# A two-helix minibinder against a fungal DRBM domain

The surface covered by this binder combined an exposed β-sheet with the side of a neighbouring helix, offering both hydrophobic patches and acidic side chains. It belonged to a DRBM domain-containing protein from Hydnum rufescens UP504. The binder had 64 residues, forming two helices joined by a loop.

Target sequence: MSSSSTPSPAVVAARSHTRLLNNVLQSNRQDLGWKEELVEVSHKPQSIYWNVTAVVDGDPMGSGSAPKLRVAKDRAARETLILLGKIEE

Starting binder: SEEAEELEEAALEEVREVLRELAREFRRRHGPGASIAEIAEFSRYRQEIFRRAREEFRAFMARQ

This is the structural model for those sequences.
């Protein structure tokens, strides 16, 4: 019985753009990496945020920024999917 | 100081907004036809803009 269908790209993206991006790249046998850069503002810990860039086979792609790393990564993945034409903005 | 921190945060947010506008412009110009190489070059360009802007802002504040 194959009544459970694969979730659509829209459903996967609603849960995690990082997961969708990884799925897309693995199907193409491409490596997904991350450049994670912690940005301090004026040497104050509470003013820290992450700049994250998705890296595909060594090439930088989309980027995202957020106070939490997981959110910054998801934003970078989202932009990468948009630039690759896999989802719309 | 708290004032300097707030100024830097605001300046960096303005830069991030400019970078987001550049991505929209890139997408409009290339559509779904952009190659991996074109996307990578665009990404490197934006990374350099952010790096320079942050360095210039901090240099400006140090001269105050």
């Amino acid at each position: 019985m194959s009544s459970s269908s694969t979730p659509s790209p829209a459903v996967v993206a609603a849960r995690s753009h990082t997961r969708l991006l990884n799925n897309v790249l693995q199907s193409n046998r491409q490596d997904l990496g991350w450049k994670e850069e912690l940005v301090e503002v004026s040497h104050k810990p509470q003013s820290i945020y992450w700049n994250v860039t998705a890296v595909v086979d060594g090439d930088p792609m989309g980027s995202g920024s957020a106070p939490k790393l997981r959110v910054a990564k998801d934003r970078a993945a989202r932009e990468t999917l948009i630039l690759l034409g896999k989802i719309e903005e | 100081s708290e004032e300097a921190e707030e100024l830097e945060e605001a300046a960096l947010e303005e830069v991030r907004e400019v970078l987001r506008e550049l991505a929209r412009e890139f997408r409009r110009r290339h559509g779904p036809g952009a190659s991996i190489a074109e996307i990578a070059e665009f990404s490197r360009y934006r990374q350099e803009i952010f790096r320079r802007a942050r360095e210039e802002f901090r240099a400006f504040m140090a001269r105050q």

All structures and outcomes here were computed, and none was confirmed by experiment. Each mutant was made from, and compared with, the best design so far, called the baseline. Changes always refer to binder residues.

## Around target D59, P60 and M61

I36V shortened a side chain on the binder's second helix that rested against target M61. The mutant ranked lower and could not be placed reliably on the target. The missing methyl group may have supported that contact.

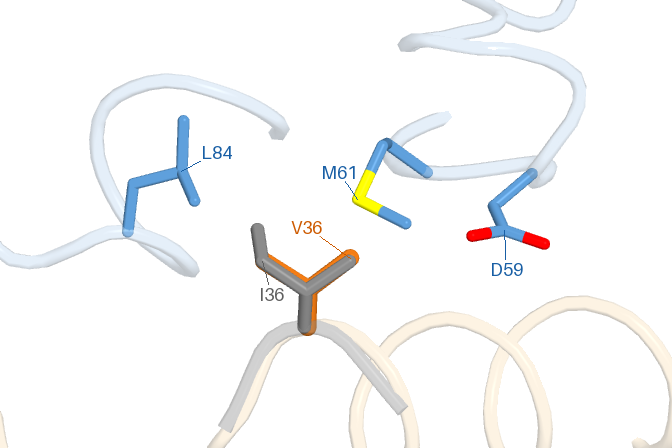
I36V is shown near target D59, M61 and L84, with the old side chain gray, the new one orange and target residues blue. In every panel, a dashed line is a polar contact in that particular model; the text follows the consensus of the predictions, so the two can differ.

R16Y/I39T/S43R altered both helices. Binder R16 had hydrogen-bonded to target Y49, I39 had lain against target M61, L83 and L84, and S43 had touched target P60 and M61, bonding to the latter's backbone. Predicted binding was far weaker, with no dependable pose. Lost hydrophobic packing or crowding by the new arginine could have contributed, but no change was isolated.

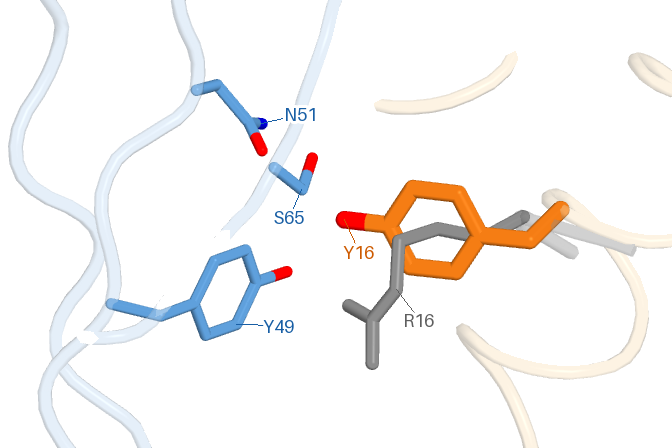
R16Y is laid onto the earlier pose beside target Y49, N51 and S65.

R44Q neutralized an arginine that formed a salt bridge with target D59 and leaned on P60. The modelled interaction became much weaker, and the binder's placement was uncertain. The starting design probably relied on that charge pair.

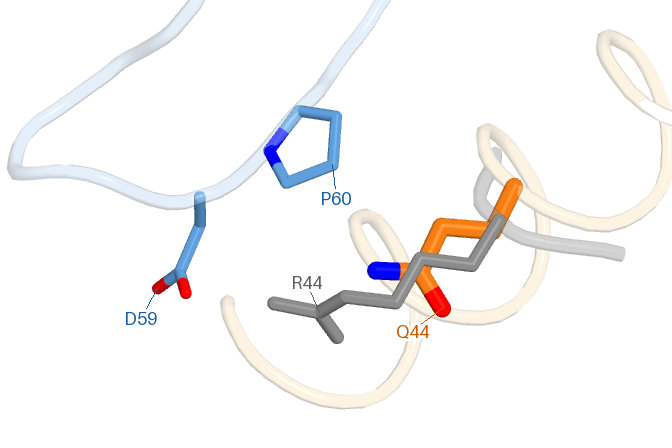
R44Q appears with target D59 and P60.

L22E put an acid at a first-helix position with no steady target contact. This mutant ranked far lower and lacked a reliable pose. Interface contacts did not explain the drop, though a negative charge might have disturbed the binder's own fold.

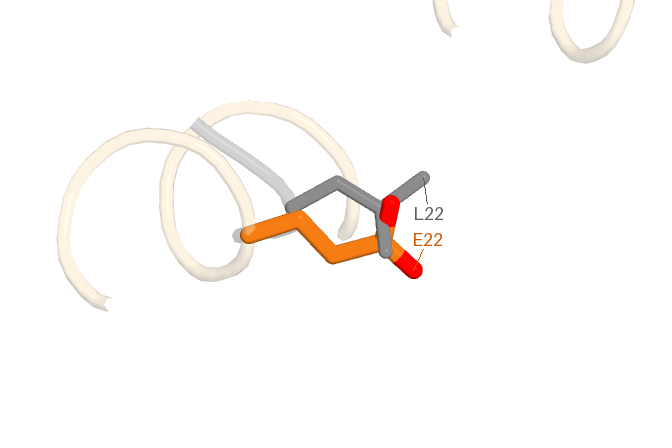
L22E is shown with no target residue close enough to draw.

I36Q exchanged the isoleucine against target M61 for a polar amide. Predicted binding became far stronger, and this mutant became the baseline. Binder Q36 still touched target M61, also packed against V56 and D59, and hydrogen-bonded to Q30, D59 and the V56 backbone. Glutamine apparently satisfied polar groups that neither isoleucine nor valine could.

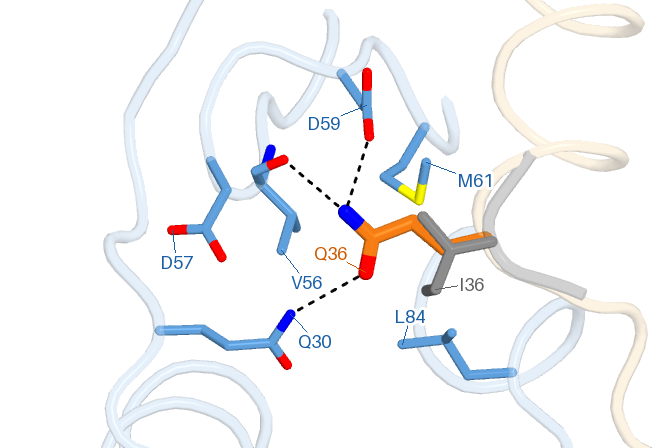
I36Q is shown among target Q30, V56, D57, D59, M61 and L84.

E38Q removed a nearby charge that had no lasting contact with the target. The ranking was essentially unchanged, so the baseline stayed. Glutamine found no partner either, suggesting that this charge mattered little.

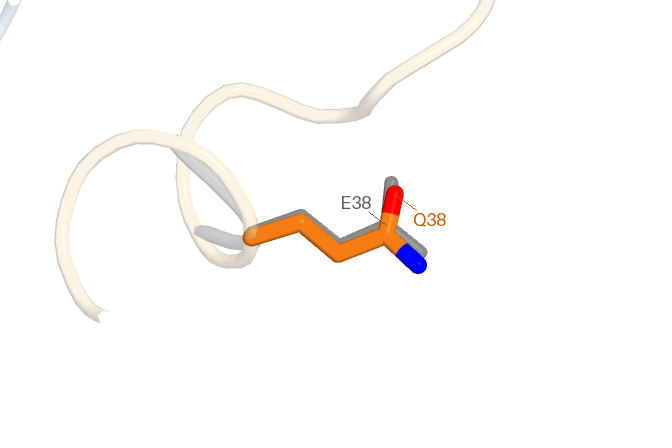
E38Q appears without any target residue in drawing range.

## The target's helix and sheet

P32G/A53H changed a loop proline that grazed target G85 and an alanine that made no steady contact. The pair ranked higher and was carried forward. Binder G32 only brushed target I82, L84 and G85, and H53 stayed off the interface. Elsewhere, binder E8 gained a hydrogen bond to target S42 and binder L12 met target V39, while binder E5 left S42. A more flexible loop may have let the helices settle, although neither change was tested alone.

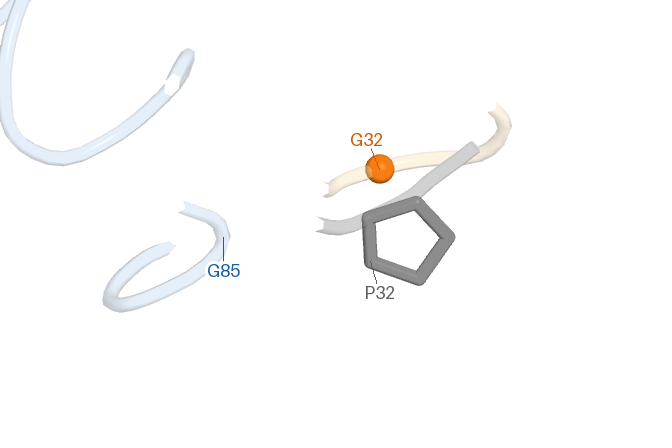
P32G is shown beside target G85.

L12P/R16A/R46S replaced residues that, respectively, packed against target V39, hydrogen-bonded to Y49 and formed a salt bridge with E79. The modelled interaction weakened sharply. In a shifted pose, binder P12 touched target V41, while A16 and S46 had no steady partners. New salt bridges elsewhere evidently did not compensate, and proline may also have distorted the first helix.

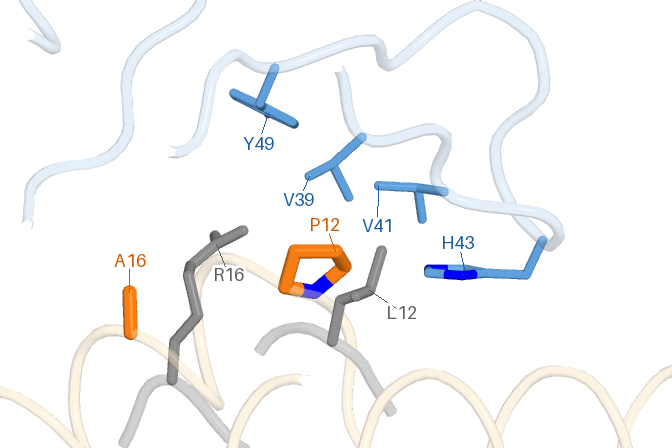
L12P and R16A appear with target V39, V41, H43 and Y49.

A23L/R46K changed two neighbours of target E79: an alanine that skimmed it and the arginine paired with it. The mutant ranked lower. Binder L23 packed against target E79 and L83, and K46 kept the salt bridge, but binder R44 lost its bridge to target D59 and binder L12 left target V39. Those indirect losses may have outweighed the added packing.

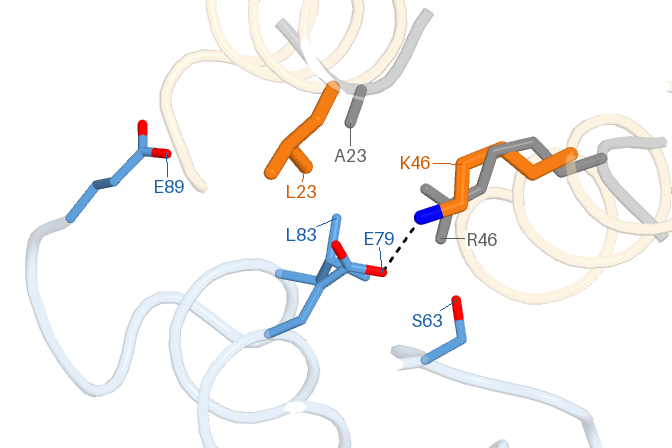
R46K and A23L are shown with target S63, E79, L83 and E89.

R54L removed an arginine that hydrogen-bonded to the backbone of target E40. Predicted binding was weaker. The pose moved, leaving the leucine barely in reach of target V39, while binder R16 lost its bond to target Y49 and approached the like charge of target R75. Leucine seemingly gained too little packing here to repay the lost bonds.

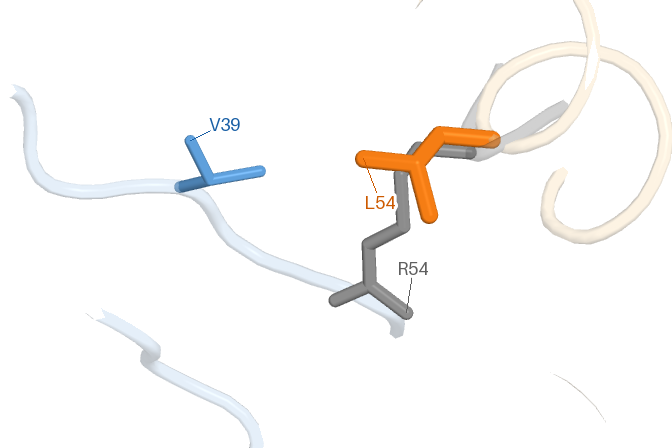
R54L is shown near target V39, with the old binder laid onto the new pose.

L22H/A23L/R54L combined changes at the leucine without steady contacts, the alanine skimming target E79 and the arginine bonded to target E40. Together they strengthened the modelled interaction and formed the next baseline. The pose shifted, seating binder L23 against target E79, I82 and L83, and binder L54 against target V39 and V41. Binder H22 had no steady partner, and E8 traded its bonds to target S42 for S47 and Y49.

Both new leucines had appeared in lower-ranking mutants, so their value probably depended on a pose that seated them together. Position 22 accepted histidine in this setting, perhaps because it lacked glutamate's negative charge.

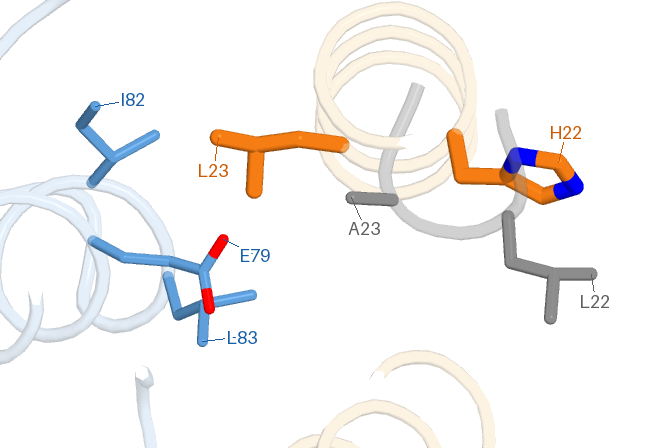
A23L and L22H appear with target E79, I82 and L83.

## Along the sheet, from target V39 to M61

L12R/R16S replaced a leucine now resting on target Y49 and the arginine near target R75. The result ranked far lower. Binder R12 still touched Y49, S16 had no steady contact, and binder E8 lost its bond to Y49. Any relief of charge repulsion was apparently outweighed, possibly by disruption around that tyrosine.

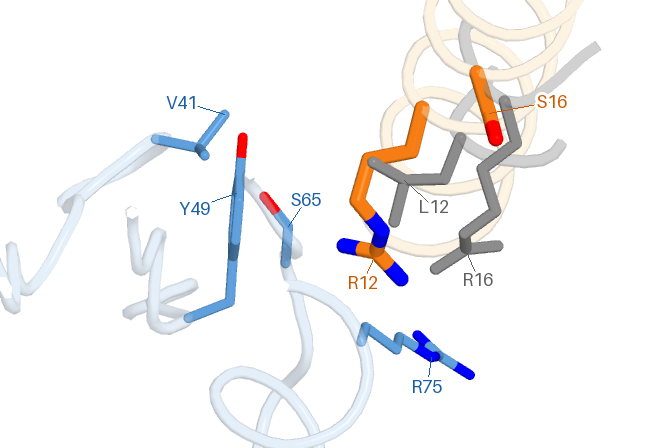
L12R and R16S are shown with target V41, Y49, S65 and R75.

G32L/I39M/A40W altered the glycine brushing target L84 and G85, the isoleucine on target M61, L83 and L84, and the alanine on target P60. Predicted binding fell steeply. Leucine packed against G85 and tryptophan against P60, but methionine missed L84, and distant contacts with target P45 and Y49 were lost. The new side chains may have fitted too poorly to keep the whole binder seated.

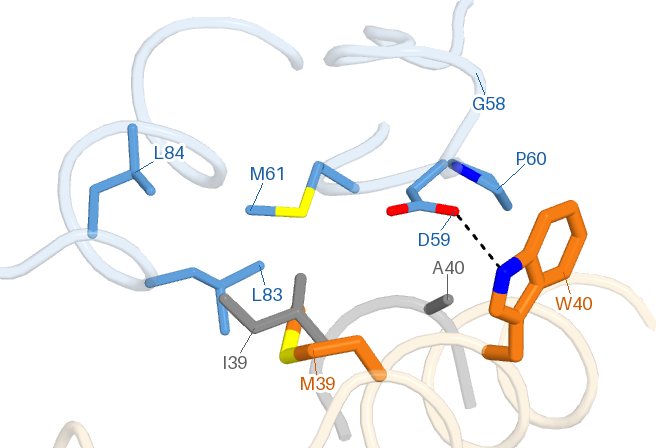
I39M and A40W appear with target G58, D59, P60, M61, L83 and L84.

R20K/L54G changed an arginine in glancing contact with target E89 and the leucine covering target V39 and V41. The modelled interaction was much weaker. Binder K20 kept the glancing contact, whereas G54 had no steady partner and E8 lost its bonds to target S47 and Y49. Losing the leucine seemed the likelier cause, since glycine offers little packing and destabilizes helices, but the changes were not separated.

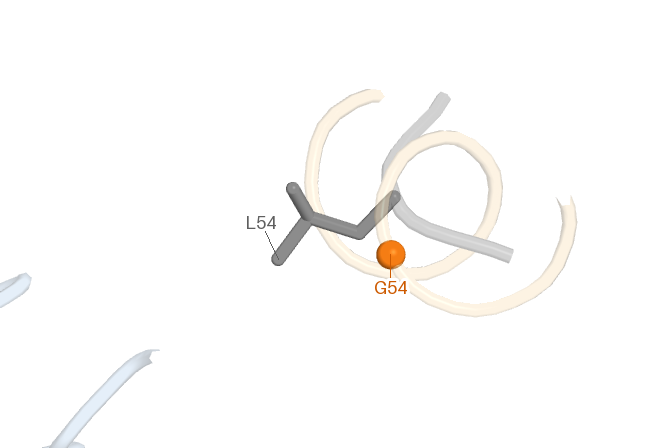
L54G is shown with the old binder laid onto the new pose and no target residue near enough to draw.

## The rim of the interface

R27K replaced an arginine that lay against target I82 and hydrogen-bonded to the backbones of I82 and I87. The ranking hardly moved, and the change was not kept. Lysine preserved the interactions with I82, suggesting that the bond to I87 was dispensable.

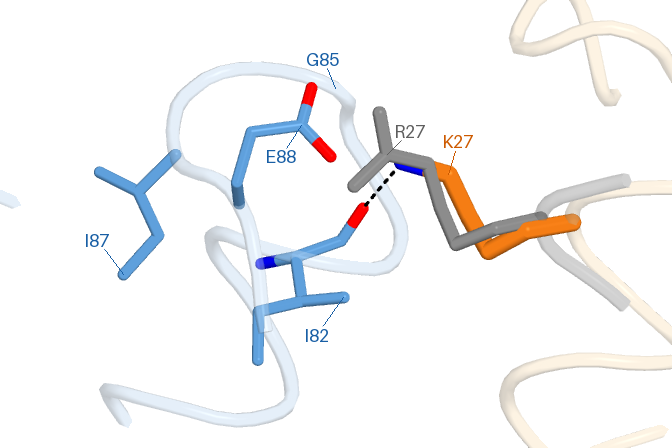
R27K appears beside target I82, G85, I87 and E88.

R16Q removed the positive charge near target R75. Predicted binding stayed about level, leaving the baseline in place. Glutamine only grazed target S65, so the repulsion had probably cost little. This also hinted that L12R was the more damaging half of L12R/R16S.

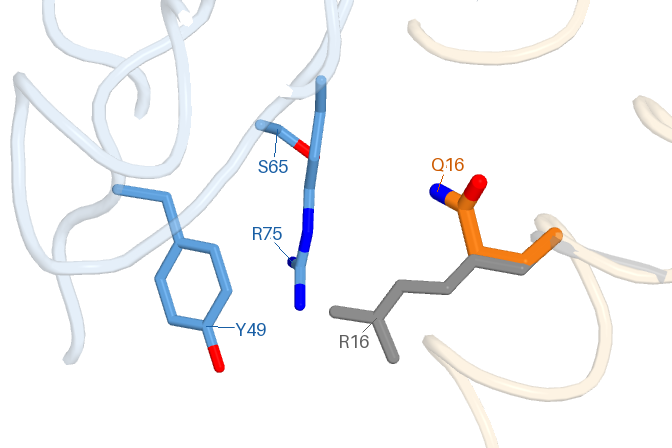
R16Q is shown with target Y49, S65 and R75.

R44W put an aromatic ring in place of an arginine that by now only brushed target P60. The mutant ranked about the same and was not adopted. Tryptophan packed against P60. Unlike the starting design, this baseline had no salt bridge from position 44 to target D59, which may explain the contrast with R44Q.

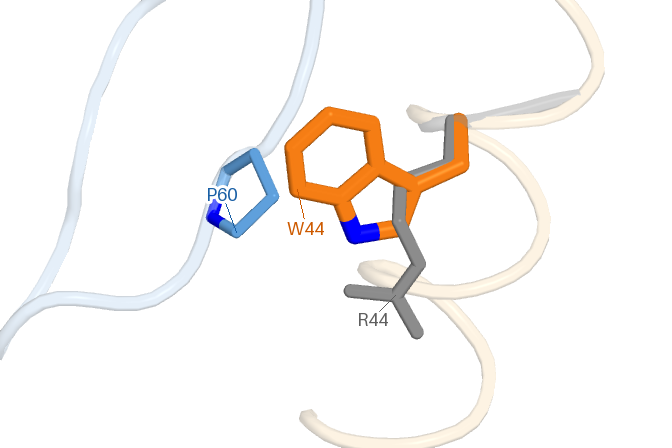
R44W appears next to target P60.

## The whole interface

The best design carried L22H/A23L/P32G/I36Q/A53H/R54L. It ranked far higher than the start, and its interface was predicted with confidence.

Final binder: SEEAEELEEAALEEVREVLREHLREFRRRHGGGASQAEIAEFSRYRQEIFRRHLEEFRAFMARQ

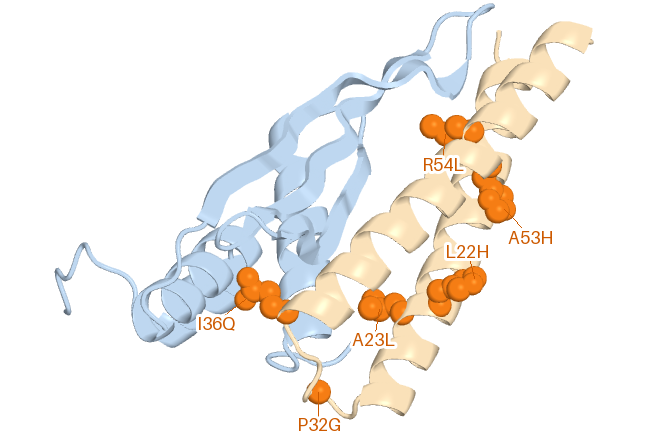
The final complex shows the target in pale blue and the binder in pale orange, with side chains that differ from the start as orange spheres.

The predictions favored glutamine at binder position 36, bonding to target Q30, D59 and the V56 backbone, the only gain traced to a single change. They also favored hydrophobic side chains on two patches: binder L23, F26, I39 and F42 around target L83, and binder L54 and F57 around target V41. Polar links completed the fit, joining binder E8 to target S47 and Y49, binder S43 to the target M61 backbone, and binder R46 to target E79.

Binder positions 16, 27, 38 and 44 each tolerated a substitution, though 44 did so only once its salt bridge was gone. The predictions disfavored valine at 36, glutamate at 22 and leucine at 54 without accompanying changes. Judging from combined mutants, they also argued against proline or arginine at 12, glycine at 54, replacing I39, and bulky side chains at 40 or 43.